An arginine on a helix of the target sits among the rings of an antibody's aromatic residues and within reach of its acidic ones, with more arginines on the strands nearby. The target is a type II toxin-antitoxin system RelE/ParE family toxin from Bacteroidota, possibly a single domain of it, and the binder is an antibody Fv. No affinity experiments back what follows: the structures and outcomes are all predictions.

Target: MFFKRIDKAILSLEEEPRPIGCIKLKSSSNLYRIRVGAYRIVYLINDTLRSVDLRLVEHRKQAYNRK

Starting Fv: VH: QVQLVESGGGVVQPGRSLRLSCAASGFTFSENDMHWVRQAPGKGLEWVALIEYDGKYKYYADSVKGRFTISRDNSKNTVYLQVNTLRAEDTALYYCARELIGLFSSSGNTLDYWGQGTLVTVSS VL: QSVLTQPPSVSAAPGQMVTISCSGSSSDLERNGVSWYQHLPGTAPKLLIYDNNRRASGIPDRFSGSKSGTSVTLGITGLQTGDEADYYCGTTEDSSDSPVFGGGTKLTVL

Numbering runs sequentially along each chain. Binder residues are marked VH or VL, and unmarked residues belong to the target. The helical arginine is R60, and its strand neighbours are R33, R35 and R40. Each mutant is made from, and compared with, the incumbent, the best design so far.

## Mutant 1

Problem: What follows from E to D at position 52 of VH, in CDR-H2?

Solution: The replacement is predicted to impair binding, so the starting design stays. VH E52 hydrogen bonds to H59. Aspartate is one carbon shorter and may not reach, but the mutant cannot be placed reliably enough to tell.

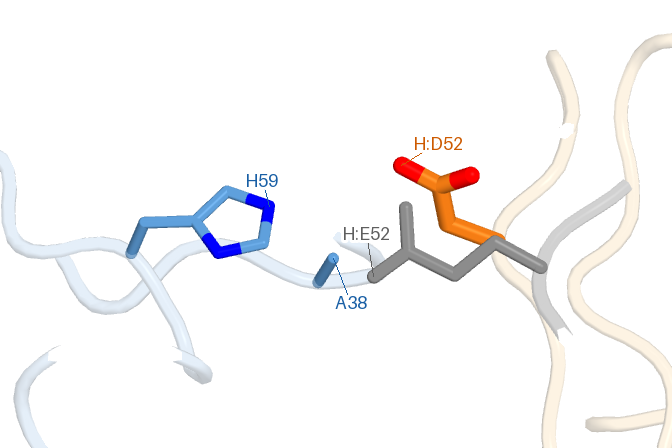
VH E to D at position 52 near A38 and H59, with the old side chain gray, the new one orange and target residues blue. Here and below, any dashes link polar atoms that lie close in one sampled model; the text goes by what most predictions agree on, which may be fewer bonds.

## Mutant 2

Problem: How does I to F at position 101 of VH fare alongside R to L at position 31 of VL?

Solution: Predicted affinity rises, and this mutant becomes the incumbent. In CDR-H3, VH I101 only grazes R5, whereas phenylalanine lies against it. In CDR-L1, VL L31 keeps the backbone hydrogen bond to R33 while removing a positive charge beside that arginine. Either replacement could offset the lost hydrogen bond from VL N32 to R35.

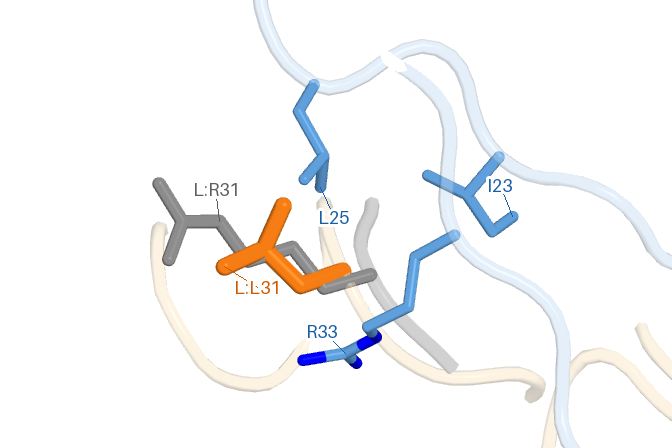
VL R to L at position 31, with I23, L25 and R33.

## Mutant 3

Problem: What if VH takes G to A at position 102, while VL takes N to E at position 32, S to E at position 96 and D to Y at position 97?

Solution: The mutant is a poorer predicted binder. VL E32 gains salt bridges with R33 and R35, and VL E96 with K67, while VH A102 makes only faint contact. VL Y97 hydrogen bonds to R35 and the G37 backbone, but gives up the aspartate's salt bridges with R35, R40 and R60. That sacrifice may outweigh the gains.

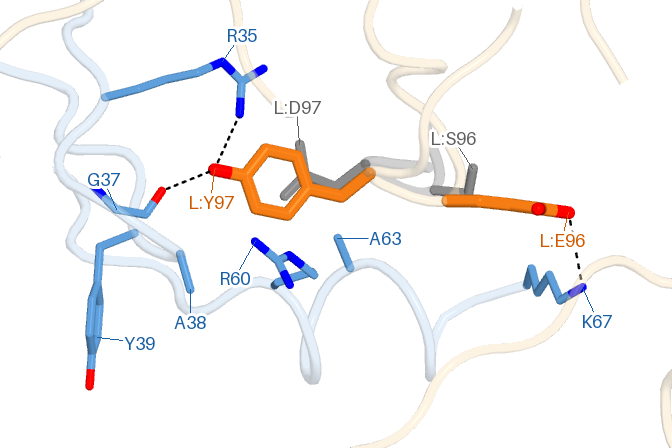
VL D to Y at position 97 and S to E at position 96, with target residues including R35, R60 and K67.

## Mutant 4

Problem: Does T to N at position 92 of VL, in CDR-L3, matter?

Solution: It is expected to enhance affinity and is carried forward. Both side chains merely brush R35, so direct contact does not explain the gain. VL S95 acquires a backbone hydrogen bond to R66, suggesting that the loop settles differently.

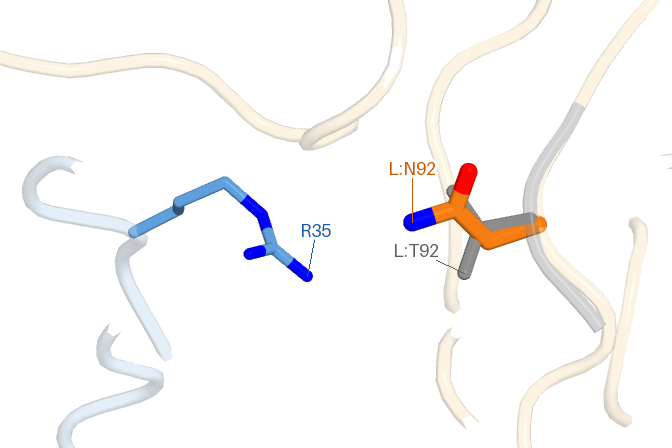
VL T to N at position 92, with R35.

## Mutant 5

Problem: What do S to K at position 95 and S to Y at position 98 do in VL?

Solution: Predicted affinity falls. VL K95 keeps the backbone bond to R66, and VL Y98 leans on K67, where serine only skimmed Y64. However, VL D97 loses its salt bridge with R40, and VH K58 its backbone bond to K61. Extra bulk or positive charge may displace the loop.

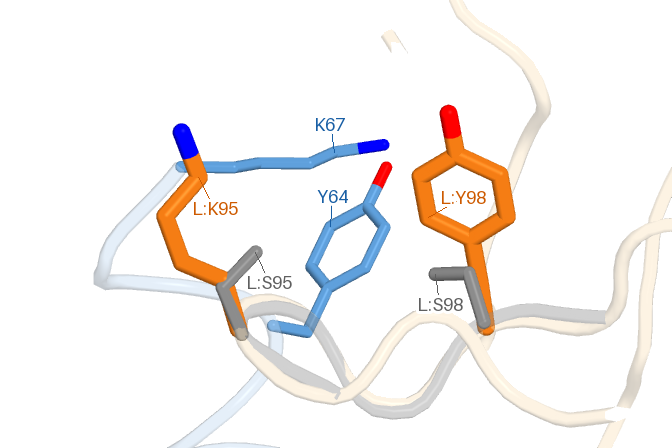
VL S to K at position 95 and S to Y at position 98, with Y64 and K67.

## Mutant 6

Problem: How does Y to Q at position 59 of VH combine with S to G at position 96 of VL?

Solution: The pair is predicted to bind worse. The CDR-H2 tyrosine rests against R60, K61 and Y64 and hydrogen bonds to the K61 backbone, while glutamine retains only Y64. VL G96 also loosens the contact with K67. Both replacements remove surface, so neither can be singled out.

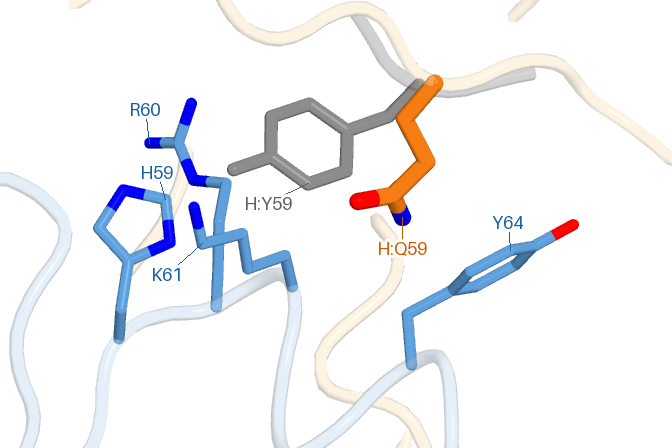
VH Y to Q at position 59, with H59, R60, K61 and Y64.

## Mutant 7

Problem: What happens when VH takes Y to G at position 59, F to R at position 104 and S to G at position 106, and VL takes S to Y at position 95?

Solution: Predicted affinity falls steeply, and no dependable binding mode emerges. In the incumbent, VH F104 fills a largely nonpolar patch including A9, L13, I34 and V36, VH S106 meets G21 and I23, and VL S95 bonds to R66. Losing the rings of VH Y59 and VH F104, and adding positive charge against a basic target, plausibly contribute.

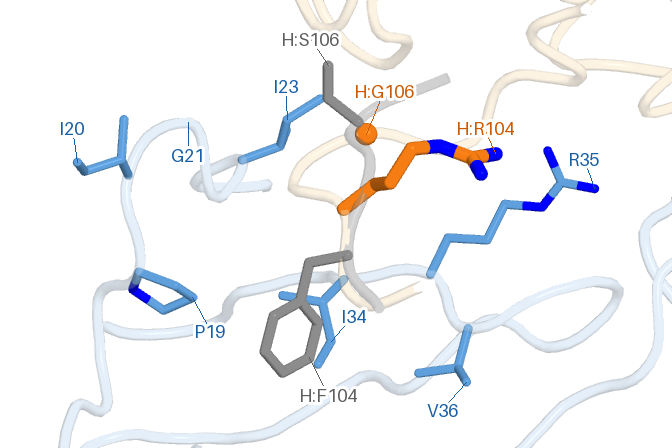
VH F to R at position 104 and S to G at position 106, with target residues including G21, I23, I34 and V36.

## Mutant 8

Problem: How does E to D at position 52 of VH fare with S to V at position 95, S to D at position 96 and S to K at position 98 of VL?

Solution: This is a far poorer predicted binder. VL V95 preserves the backbone bond to R66, and VL D96 gains a salt bridge with K67. But VH D52 loses H59 without finding a stable partner, and VL K98, lying against Y64, brings a like charge close to K67. Both may hurt.

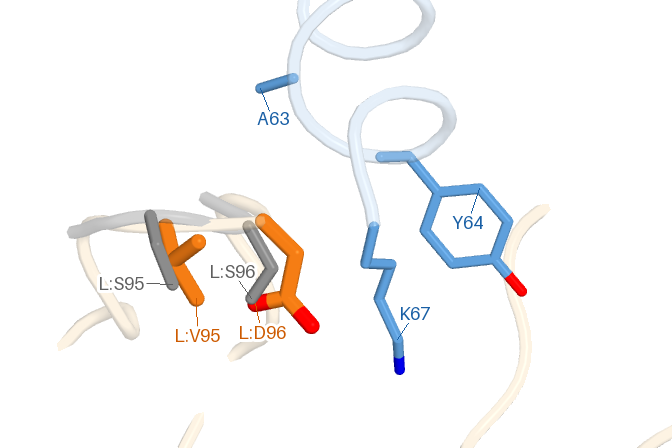
VL S to D at position 96 and S to V at position 95, with A63, Y64 and K67.

## Mutant 9

Problem: What comes of N to Y at position 32, G to I at position 102 and T to I at position 110 of VH, with E to L at position 93 of VL?

Solution: Predicted binding is about unchanged, and the incumbent stays. None of the new residues holds a lasting target contact, and of the old ones only VH G102 does, through a backbone bond to R5. R60 trades its salt bridge with VL D97 for one with VH E52, perhaps an even exchange.

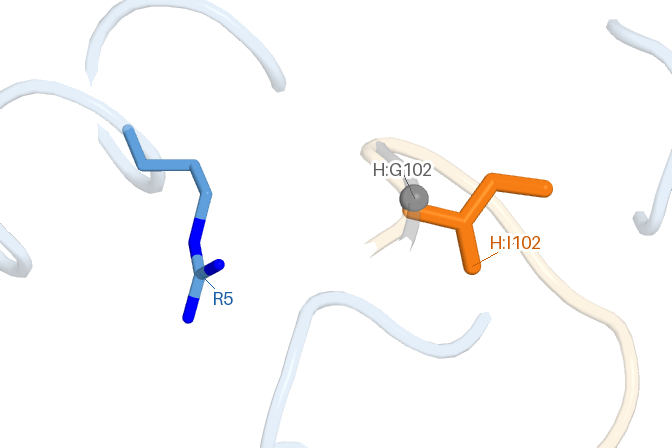
VH G to I at position 102, with R5.

## Mutant 10

Problem: What does E to D at position 52 of VH do alone in the present incumbent?

Solution: It is expected to reduce affinity. VH D52 exchanges the hydrogen bond to H59 for a salt bridge with R60, and VH G102 loses its backbone bond to R5. The new ion pair apparently does not cover these losses.

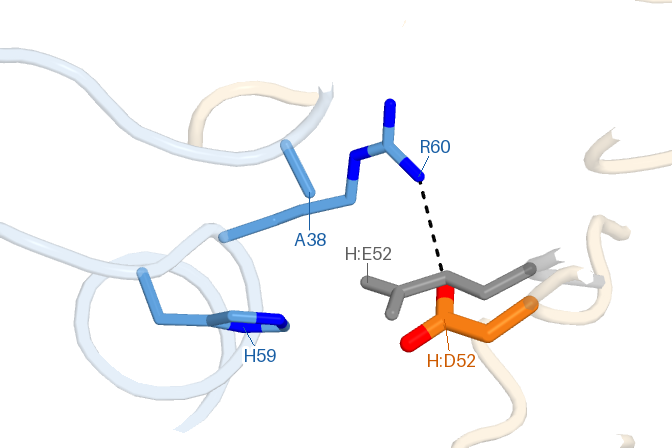
VH E to D at position 52, with A38, H59 and R60.

## Mutant 11

Problem: What is the effect of D to T at position 97 of VL?

Solution: The mutant is predicted to bind far worse. Threonine still touches R60 but, being neutral, forms none of the salt bridges with R35, R40 and R60. This single replacement points to the carboxylate as an anchor, consistent with the tyrosine in mutant 3.

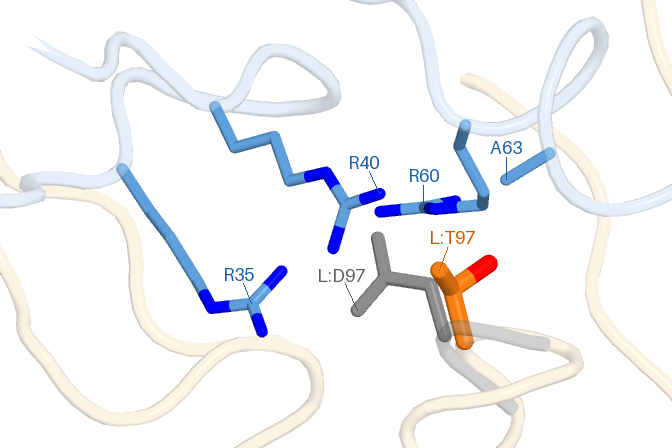
VL D to T at position 97, with R35, R40, R60 and A63.

## Mutant 12

Problem: How does S to G at position 95 of VL play out?

Solution: Predicted affinity falls sharply. The backbone bond to R66 disappears, VL D94 lets go of R40, and VL D97 loses its salt bridge with R60. Lysine and valine both keep the R66 bond, so glycine's flexibility may be what unsettles the loop.

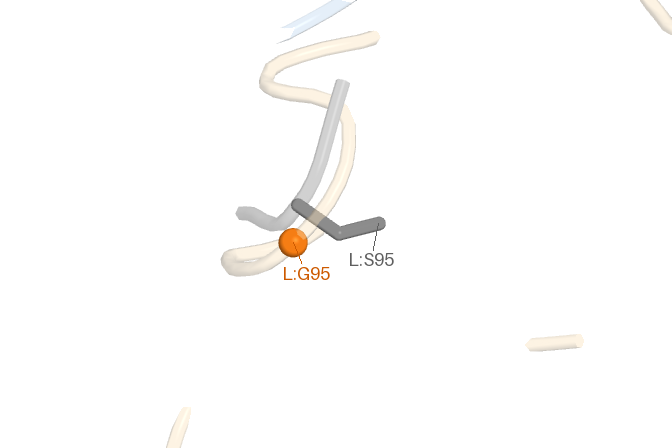
VL S to G at position 95, with no target residue near enough to draw.

## Mutant 13

Problem: What about N to Y at position 109 of VH, in CDR-H3?

Solution: The replacement is predicted to impair binding. Tyrosine keeps the hydrogen bond to R60 and adds ring contact, but VL D97 loses both its close fit and its salt bridge with that arginine. The larger side chain may crowd the site.

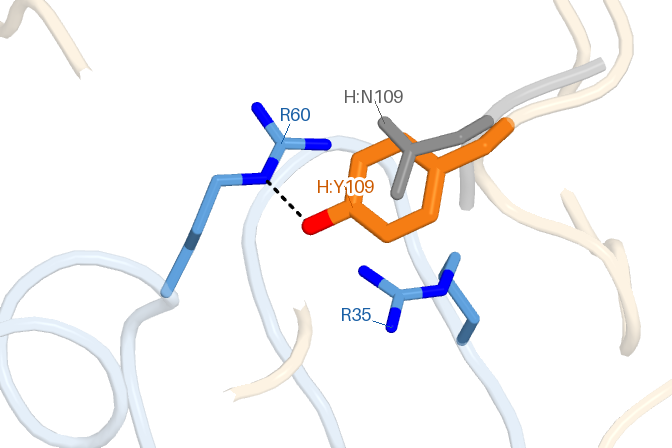
VH N to Y at position 109, with R35 and R60.

## Mutant 14

Problem: What results in VH from E to D at position 52, G to L at position 102, L to E at position 103 and T to I at position 110?

Solution: This is a better predicted binder and becomes the incumbent. VH D52 trades H59 for a salt bridge with R60, which VL D97 relinquishes. VH L102 gives up R5 and grazes G37, VH E103 leaves A9 to brush R35 and V36, and VH I110 has no stable contact. Added negative charge may suit this basic surface, but the contacts do not explain the gain. Since VH D52 alone lowers predicted affinity, its companions probably matter.

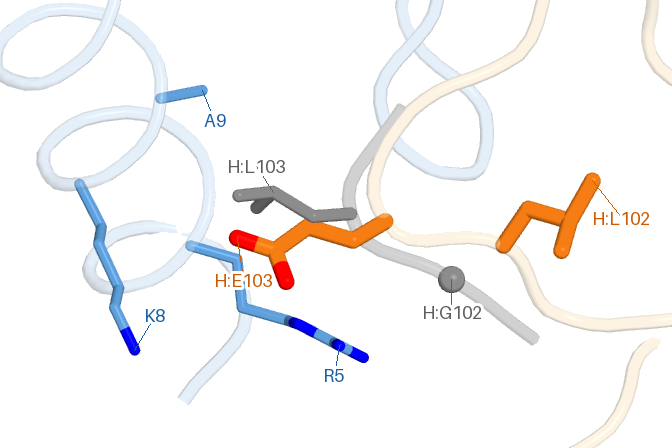
VH L to E at position 103 and G to L at position 102, with R5, K8 and A9.

## Mutant 15

Problem: What if VH takes N to Y at position 32 and D to E at position 52, while VL takes L to I at position 29 and L to G at position 31?

Solution: The combination is expected to reduce affinity. VH E52 keeps the salt bridge with R60, VL G31 keeps the backbone bond to R33, and the other two positions stay without firm contacts. Glycine may loosen CDR-L1, but the cause is unclear.

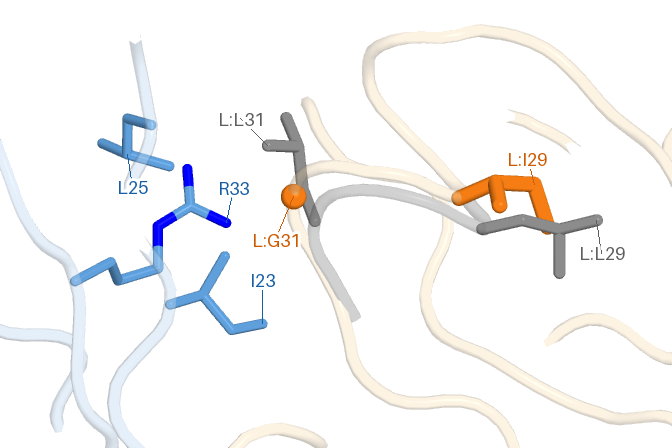
VL L to G at position 31 and L to I at position 29, with I23, L25 and R33.

## The overall best design

Mutant 14 is predicted to bind far better than the start, with moderate confidence in its modelled interface. It carries VH D52, F101, L102, E103 and I110, plus VL L31 and N92.

Final Fv: VH: QVQLVESGGGVVQPGRSLRLSCAASGFTFSENDMHWVRQAPGKGLEWVALIDYDGKYKYYADSVKGRFTISRDNSKNTVYLQVNTLRAEDTALYYCARELFLEFSSSGNILDYWGQGTLVTVSS VL: QSVLTQPPSVSAAPGQMVTISCSGSSSDLELNGVSWYQHLPGTAPKLLIYDNNRRASGIPDRFSGSKSGTSVTLGITGLQTGDEADYYCGTNEDSSDSPVFGGGTKLTVL

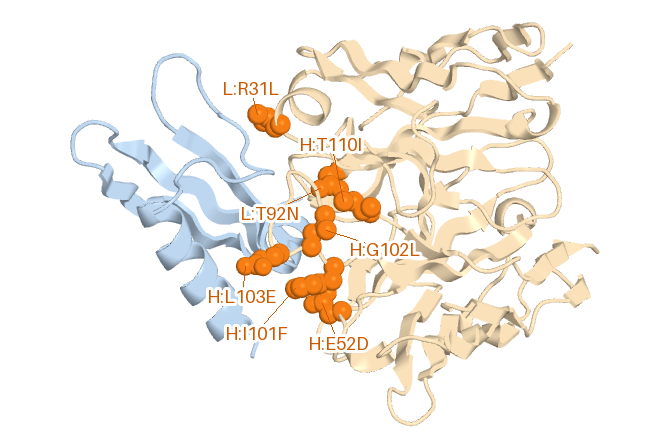
The final complex, with the target pale blue, the binder pale orange and side chains that differ from the start as orange spheres.

## What the target wants

The predictions favor acids facing the arginines. VH D33, D52 and E99 surround R60, VL D94 pairs with R33 and R40, and VL D97, the best supported anchor, pairs with R35 and R40. They also favor aromatic rings at VH Y59 against R60, K61 and Y64, at VH F101 against R5, and at VH F104 against A9, I34 and V36, although these are tested only in combination. In CDR-L3, they favor asparagine at VL position 92 and serine at VL position 95.

They argue against neutralizing VL D97, placing glycine at VL position 95 or enlarging VH N109 to tyrosine, and more tentatively against adding positive charge. Aspartate at VH position 52 depends on its context, and a new salt bridge does not by itself promise higher predicted affinity.